The target was the phage gp6-like head-tail connector protein.

Target sequence: MVVTLNEMKNYLRVDYDEDDALIESIIGASERLCMDVVRMDSLEEFSAVENAKISVLYAAAYLYEHREEADHRALTLTLRALLFGARKEAF

Starting minibinder sequence: SLVESREELLGLLKKLKFMVENSDQYTDEEMRKVLEETRIHFEALGVGEMWEDLVEVFDLFVENPANQGFAVDMIQIVISQVEAALRQ

Predicted complex (target, then binder):
């Protein structure tokens, strides 16, 4: 697990428990999305990637606020930038 | 030099970010011209694929202004990475 429930709730500024199951589901989806961006199948391998945590937080925050929207291409491109070091040499 | 390329890229990206943030004050052509000016610097730094991704998010923003936040965020992410490289 790259991001814990408590870390995600702090990032979202959610201080109640009613959405815990939803947030956990969104964390899982966000981890899968980020892993697909870097083409990794192991969460353990992904957890070592530079910016892995902030990428999952960014994706999860978007999905939590826009659950009904389906445009993931712009999100994917933004995640590609955040995870750039895992894909290419840096600037 | 690579330092000069990074510094020029940083200046252009900050300009582009400001234009996208204030896109009601600029034409799409004006913003795209600045984006095109960044191309040579991305290429000089060996990261031309990042320029292609930036062009794509910009096109998504032009097609749908609801993507403005993603475009601004992506530009800022690249700015931060260029700044980190200049500090090393």
């Amino acid at each position: 697990m790259v991001v814990t429930l408590n870390e995600m709730k702090n990032y979202l500024r959610v201080d109640y428990d009613e959405d815990d199951a939803l947030i956990e589901s969104i964390i899982g989806a966000s981890e899968r999305l980020c892993m697909d961006v870097v083409r990794m199948d192991s969460l353990e391998e992904f957890s070592a990637v530079e910016n892995a945590k902030i990428s999952v937080l960014y994706a999860a925050a978007y999905l939590y606020e826009h659950r009904e929207e389906a445009d993931h291409r712009a999100l994917t491109l933004t995640l590609r930038a955040l995870l750039f070091g895992a894909r290419k040499e840096a600037f | 030099s690579l330092v000069e390329s990074r510094e020029e890229l940083l200046g252009l990206l900050k300009k582009l970010k400001f234009m996208v943030e204030n896109s009601d004050q600029y034409t799409d052509e004006e913003m795209r011209k600045v984006l095109e000016e960044t191309r040579i610097h991305f290429e000089a730094l060996g990261v031309g694929e990042m320029w292609e991704d930036l062009v794509e998010v910009f096109d998504l923003f032009v097609e749908n202004p609801a993507n403005q936040g993603f475009a601004v965020d992506m530009i800022q992410i690249v700015i931060s990475q260029v700044e980190a490289a200049l500090r090393q």

All structures and effects on binding described here were computed, not measured.

The first round changed the binder's glutamate 56 to tryptophan and alanine 85 to isoleucine, which was predicted to make it bind the target far worse. Glu56, in helix 3, had formed a salt bridge with target Arg73 and touched target Leu77, while Ala85, in helix 4, had rested against target Phe91. The variant could not be placed reliably on the target, so lost charge and added bulk were only possible causes. The starting sequence remained the working design.

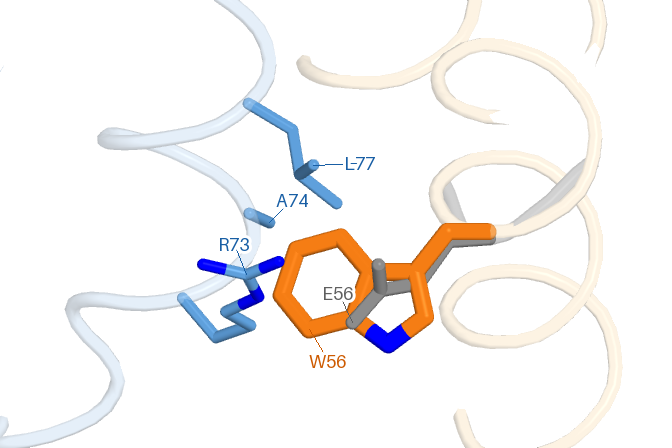
Glutamate 56 to tryptophan, overlaid on the earlier pose, with the old side chain in gray, the new one in orange, and target Arg73, Ala74 and Leu77 in blue. In every panel, a dashed line is a polar contact in that particular model; the text goes by what most predictions agree on, which may be fewer bonds.

In round 2, changing lysine 15 to arginine and alanine 71 to leucine seemed to help predicted binding, and the variant became the working design. Neither position, in helices 1 and 4 respectively, touched the target consistently before or after. Elsewhere, binder Val57, Asn67 and Phe70 gained contacts with target Leu77, Asp71 and Thr78, respectively, while binder Met74 left target Leu77. The benefit was probably indirect and could not be assigned to either mutation.

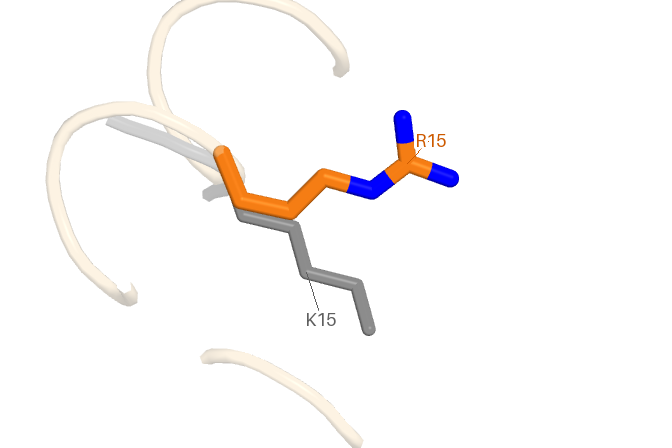
Lysine 15 to arginine, with no target residue near enough to draw.

Round 3 combined isoleucine 40 to proline with methionine 74 to alanine, a change computed to reduce affinity greatly. Position 40 had no lasting target contact in either form, although proline can disrupt a helix, here helix 2. Shortening Met74 in helix 4 removed its contact with target Ala81, and binder Asn67 lost its packing against target Asp71. Either mutation could have contributed, and neither was kept.

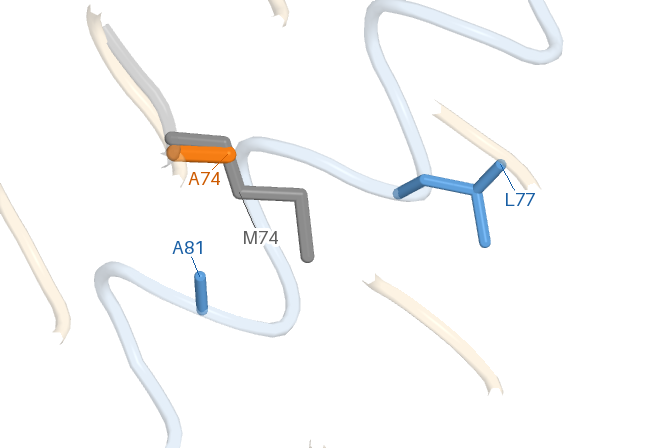
Methionine 74 to alanine, beside target Leu77 and Ala81.

In round 4, the model indicated that methionine 50 to isoleucine with methionine 74 to alanine greatly weakened the interface. From helix 3, Met50 had reached target Ala81, Phe84 and Phe91, whereas the shorter, branched isoleucine reached only the two rings. Binder Ala74 merely grazed target Thr78. Both positions thus gave up target Ala81, and a new contact between binder Glu49 and target Phe84 apparently did not compensate. The pair was discarded.

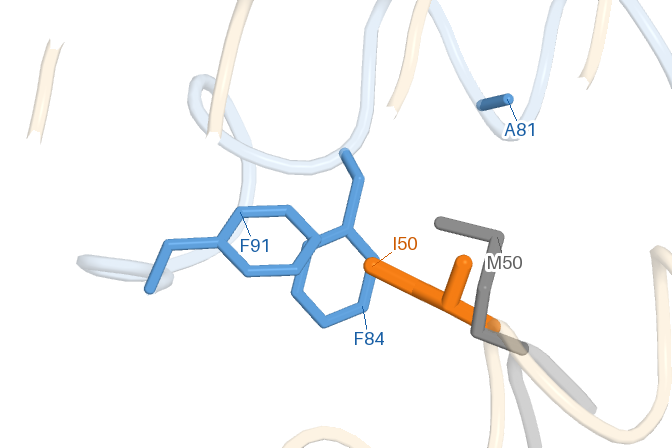
Methionine 50 to isoleucine, with target Ala81, Phe84 and Phe91.

With aspartate 53 to tyrosine and glutamate 56 to aspartate in round 5, the prediction was that the binder might well bind less avidly. Both helix 3 positions still touched target Leu77, but their respective salt bridges to target Arg80 and Arg73 disappeared. Tyr53 lay against target Arg80 and Phe84 instead. Asp56 retained the negative charge but, being one carbon shorter, perhaps lacked the reach to use it. The working design was unchanged.

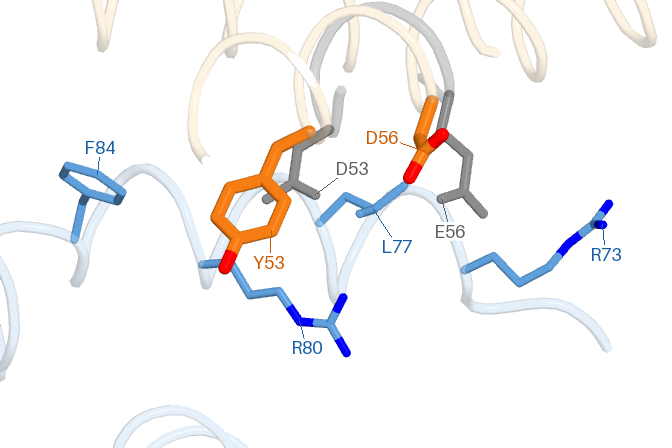
Aspartate 53 to tyrosine and glutamate 56 to aspartate, with target Arg73, Leu77, Arg80 and Phe84.

Round 6 tested methionine 74 to alanine alone, and owing to this mutation the modelled interaction was severely undermined. Packing against target Ala81 gave way to a glancing touch on target Thr78, and binder Asn67 again stopped packing against target Asp71. The truncation was therefore enough to cause a large loss in this background, possibly by leaving space that neighboring side chains did not fill. Met74 was retained.

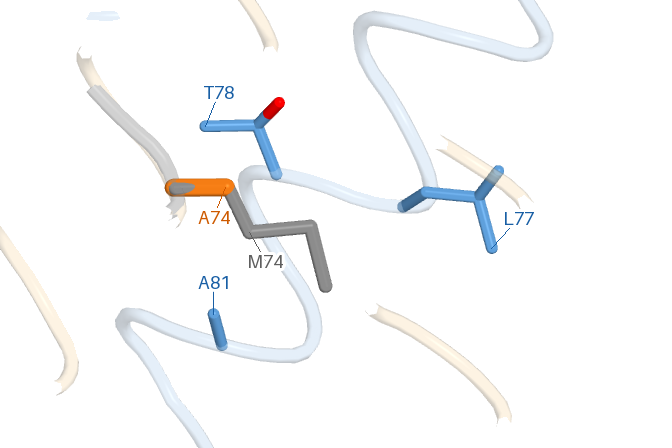
Methionine 74 to alanine, with target Leu77, Thr78 and Ala81.

In round 7, serine 23 to alanine was predicted to make the binder bind about as well as before. This loop position made no regular contact with the target as either residue, which suggested that its hydroxyl mattered little to the interface. The mutation was not carried forward.

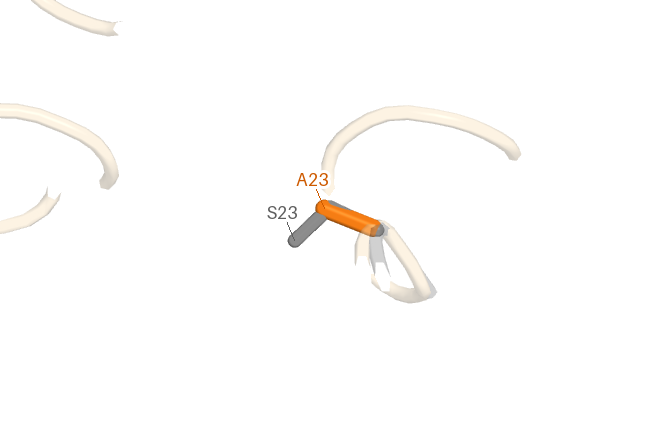
Serine 23 to alanine, with no target residue close enough to show.

The change of leucine 16 to phenylalanine in round 8 seemed to hurt predicted binding. Neither side chain at this helix 1 position engaged the target, yet binder Asn67 and Phe70 lost their packing against target Asp71 and Thr78, respectively. The larger ring may have shifted the binder's own helices, although the contacts did not establish this. Leu16 stayed.

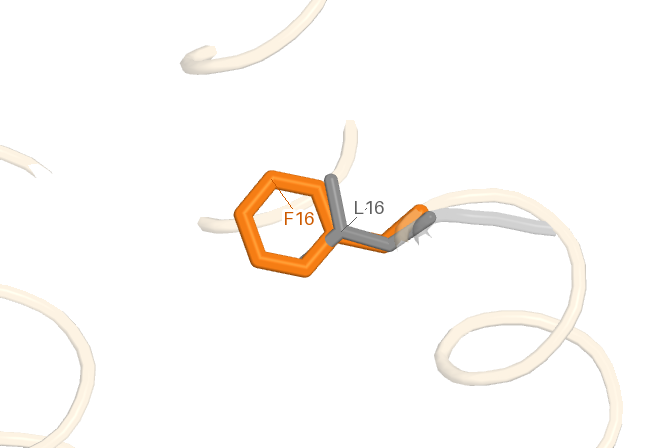
Leucine 16 to phenylalanine, with no target residue within drawing range.

In round 9, aspartate 53 to isoleucine was an affinity-reducing change in the modelled complex. Isoleucine lay against target Leu77, Arg80 and Phe84 but could not form aspartate's salt bridge with that arginine. Binder Glu49 reached target Phe84 while approaching the like charge of target Glu89, and the same two contacts disappeared as in round 8. Wider nonpolar contact appeared to be a poor exchange for charge pairing, and Asp53 was kept.

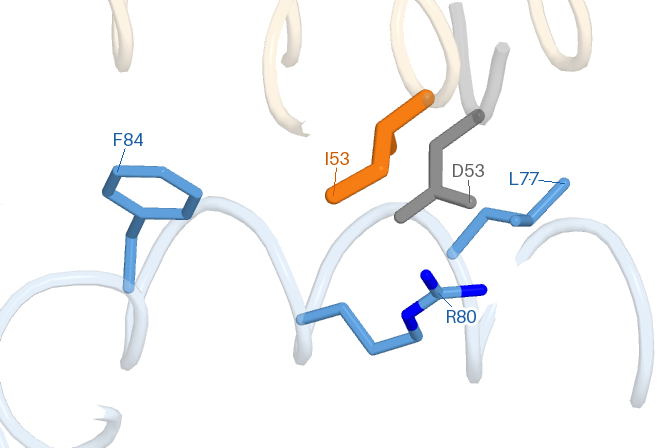
Aspartate 53 to isoleucine, with target Leu77, Arg80 and Phe84.

In round 10, the model indicated that phenylalanine 70 to leucine strengthened the interface, and this variant became the working design. From helix 4, Phe70 had contacted target Tyr58, Tyr62, Ala74, Leu75 and Thr78. Leucine kept all of these except Thr78, so added contact did not explain the gain. A smaller, more flexible hydrophobic side chain may have fitted this largely nonpolar patch with less strain.

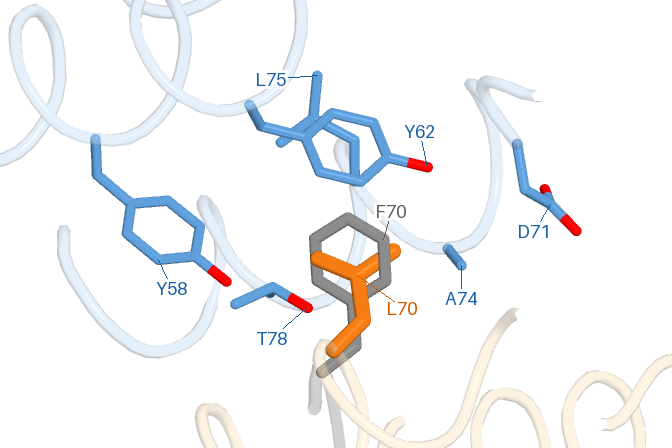
Phenylalanine 70 to leucine, among target Tyr58, Tyr62, Asp71, Ala74, Leu75 and Thr78.

Round 11 applied methionine 50 to isoleucine and methionine 74 to alanine to this new background, and the model suggested that the binder might well bind far less avidly. Met74 by then touched target Thr78 and Ala81, of which alanine kept only Thr78. Ile50 also lost target Ala81, while binder Leu9 left target Phe91 and binder Glu49 gained target Phe84. Leu70 had not made the pair tolerable, and both mutations were dropped.

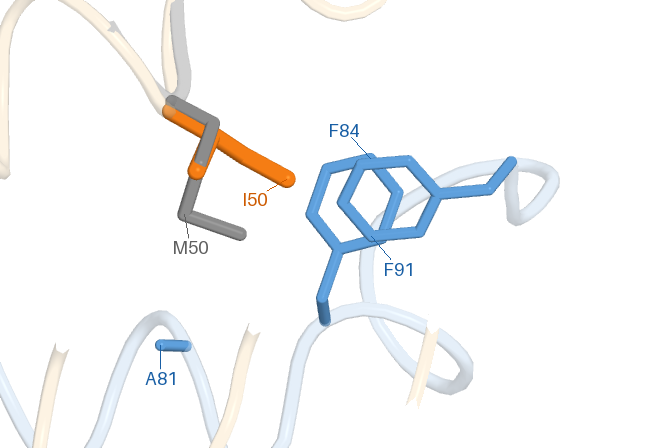
Methionine 50 to isoleucine, beside target Ala81, Phe84 and Phe91.

Owing to aspartate 53 to leucine and methionine 74 to glutamine in round 12, the predicted interaction was severely undermined. No dependable bound arrangement emerged, so the new contacts were unknown. Leucine could not replace the salt bridge to target Arg80, and glutamine put a polar amide where methionine had met target Thr78 and Ala81. Both were plausible liabilities, and the working design stood.

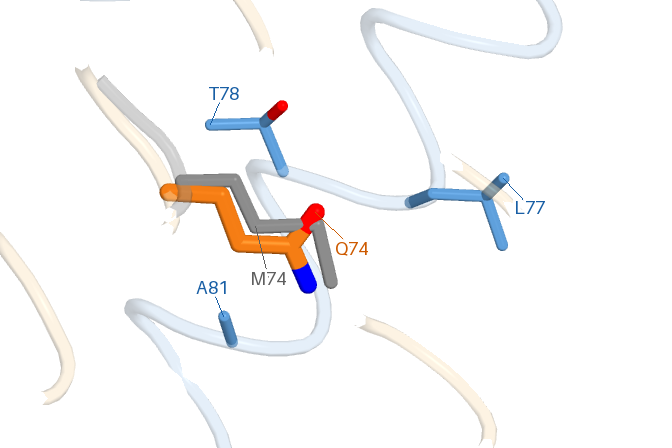
Methionine 74 to glutamine, with target Leu77, Thr78 and Ala81.

In round 13, isoleucine 77 to histidine was predicted to make the binder bind far worse. Both side chains at this helix 4 position touched target Ala81 and Leu82, so the partners alone did not reveal the cause. Those partners were nonpolar, however, and burying histidine's ring nitrogens against them without hydrogen bonds was probably costly. Ile77 was retained.

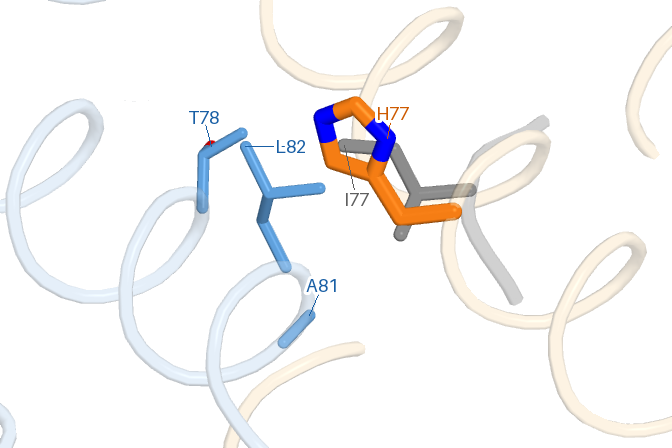
Isoleucine 77 to histidine, with target Thr78, Ala81 and Leu82.

In round 14, changing valine 57 to serine and methionine 74 to alanine seemed to help predicted binding, and both entered the working design. Ser57, in helix 3, kept valine's contact with target Leu77, while binder Ala74 kept target Thr78 but not Ala81. The backbone of binder Leu70 gained a hydrogen bond to target Thr78, and binder Asp53 added packing against target Arg80, although binder Met50 left target Phe91.

Every earlier variant with alanine at position 74 had fared much worse. Shrinking both side chains together may have let the helices settle against the target in a way that one truncation could not. Ser57 was never tested alone, so the credit belonged to the pair in this background.

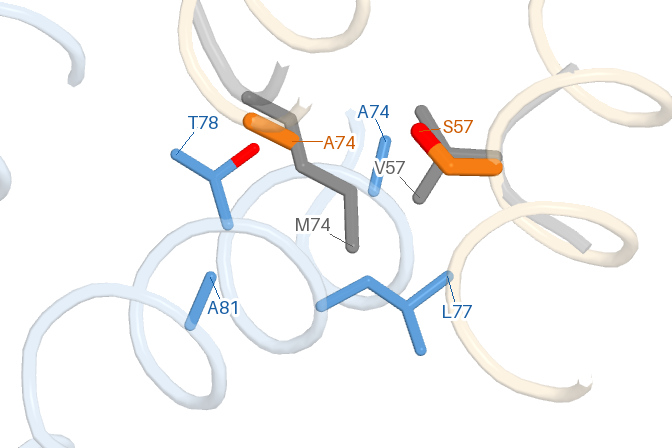
Methionine 74 to alanine and valine 57 to serine, with target Ala74, Leu77, Thr78 and Ala81.

In round 15, aspartate 53 to phenylalanine was computed to be an affinity-reducing change. The ring covered target Leu77, Arg80 and Phe84, and binder Met50 and Asn67 picked up target Phe91 and Ala74, respectively. However, target Arg80 lost its salt bridges with binder Asp53 and Glu49, as did target Arg73 with binder Glu56. Extra packing again seemed unable to replace charge pairing, and the mutation was set aside.

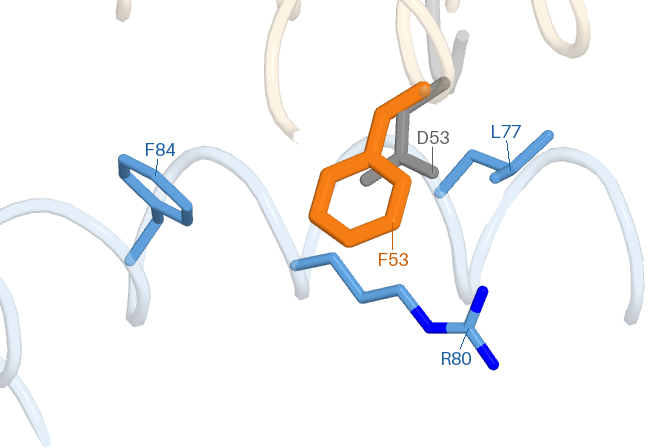
Aspartate 53 to phenylalanine, with target Leu77, Arg80 and Phe84.

In round 16, the model indicated that leucine 70 to lysine with alanine 74 to asparagine greatly weakened the interface. The variant's position on the target was too uncertain to give contacts. Lysine brought a charge to the position that had faced target Tyr58, Tyr62, Ala74 and Leu75, and asparagine added polar bulk where alanine had met target Thr78. Either might have spoiled the fit, and neither was adopted.

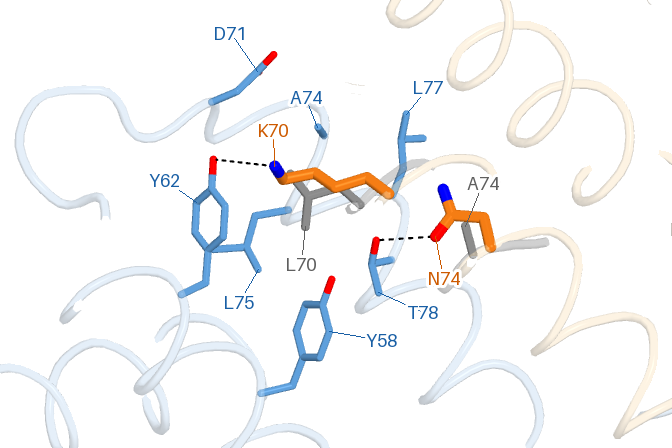
Leucine 70 to lysine and alanine 74 to asparagine, with target Tyr58, Tyr62, Asp71, Ala74, Leu75, Leu77 and Thr78.

With leucine 9 to valine and leucine 60 to tyrosine in round 17, the binder was expected to bind less avidly. Val9, in helix 1, lost leucine's faint contact with target Phe91. Tyr60, in helix 3, kept target Arg73 and Ala74, added target Leu77 and hydrogen-bonded to target Asp71. Nearby salt bridges rearranged, however, and binder Met50 and Asp53 lost target Ala81 and Leu77, respectively. The new contacts may have come at the expense of existing ones, and the pair was rejected.

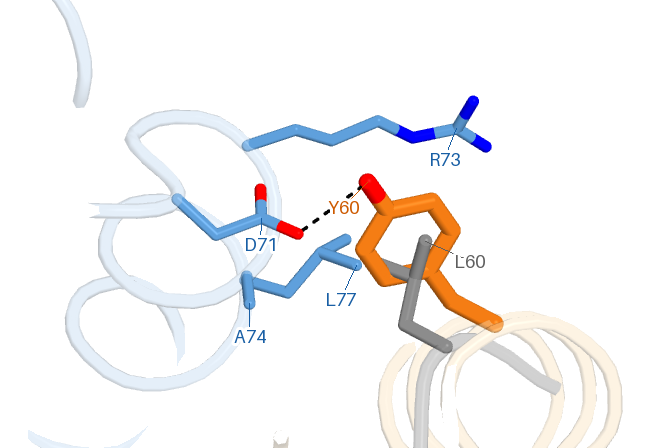
Leucine 60 to tyrosine, with target Asp71, Arg73, Ala74 and Leu77.

As a result of glutamate 56 to phenylalanine and leucine 70 to phenylalanine in round 18, the computed interaction was severely undermined. Phe56 kept target Leu77 but lost both packing and charge pairing with target Arg73, which paired with binder Glu63 instead. Phe70 preserved leucine's contacts, but binder Ala74 parted from target Thr78. Round 10 had already favored leucine at position 70, so the lost acid could not be assigned all the blame. Neither mutation was kept.

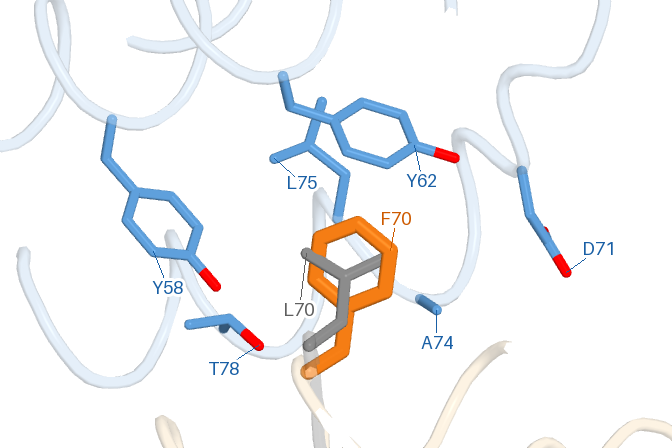
Leucine 70 to phenylalanine, with target Tyr58, Tyr62, Asp71, Ala74, Leu75 and Thr78.

In round 19, phenylalanine 42 to leucine and leucine 70 to threonine were predicted to make the binder bind worse. Position 42, in helix 2, lost its contact with target Phe91, as did binder Val78. Thr70 kept target Tyr62 and Ala74 and the backbone hydrogen bond to target Thr78, but no longer reached target Tyr58 or Leu75. Thinner packing at either site could have explained the result, and the variant was discarded.

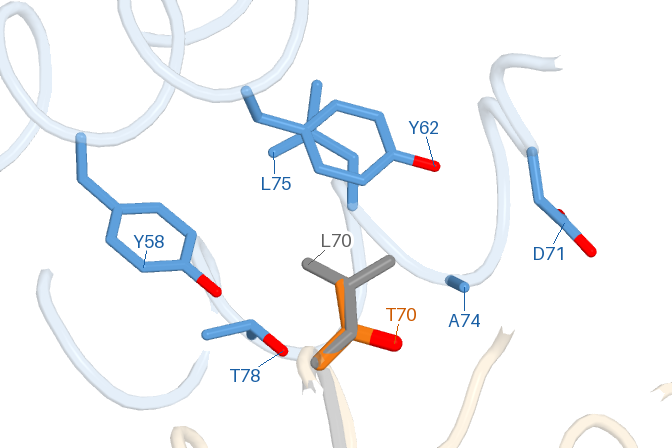
Leucine 70 to threonine, with target Tyr58, Tyr62, Asp71, Ala74, Leu75 and Thr78.

The best design overall was the working design from round 14, which had a confidently modelled interface and was predicted to bind far better than the start. It carried lysine 15 to arginine, valine 57 to serine, phenylalanine 70 to leucine, alanine 71 to leucine and methionine 74 to alanine.

Final sequence: SLVESREELLGLLKRLKFMVENSDQYTDEEMRKVLEETRIHFEALGVGEMWEDLVESFDLFVENPANQGLLVDAIQIVISQVEAALRQ

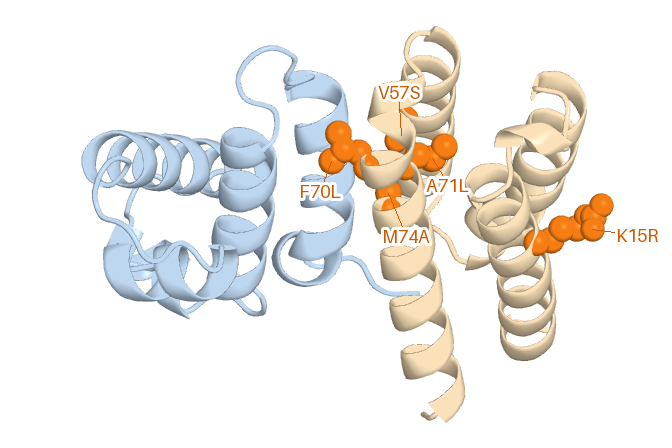
The final complex, with the target in pale blue, the binder in pale orange and the side chains that differed from the start as orange spheres.

Taken together, the predictions favored a binder that presented nonpolar side chains from helix 4 and acids from helix 3. Leucine was the best residue tried at binder position 70, against target Tyr58, Tyr62, Ala74 and Leu75. At binder position 77, against target Ala81 and Leu82, isoleucine was strongly preferred to histidine. Binder Asp53 and Glu56 paired with target Arg80 and Arg73, and every variant that replaced either fared worse, although only Asp53 was tested alone. Binder Phe42, Val47, Val78, Val82 and Ala85 gave target Phe91 nonpolar surroundings, while binder Met50 covered target Ala81 and Phe84, but their separate contributions were not isolated.

The predictions argued against trading salt bridges for hydrophobic bulk and against placing polar or charged side chains on the nonpolar patches. They favored a small residue at binder position 74 only in the variant that also carried Ser57. They also favored Arg15 with Leu71, and leucine over phenylalanine at position 16, although none of these binder residues made lasting contact with the target.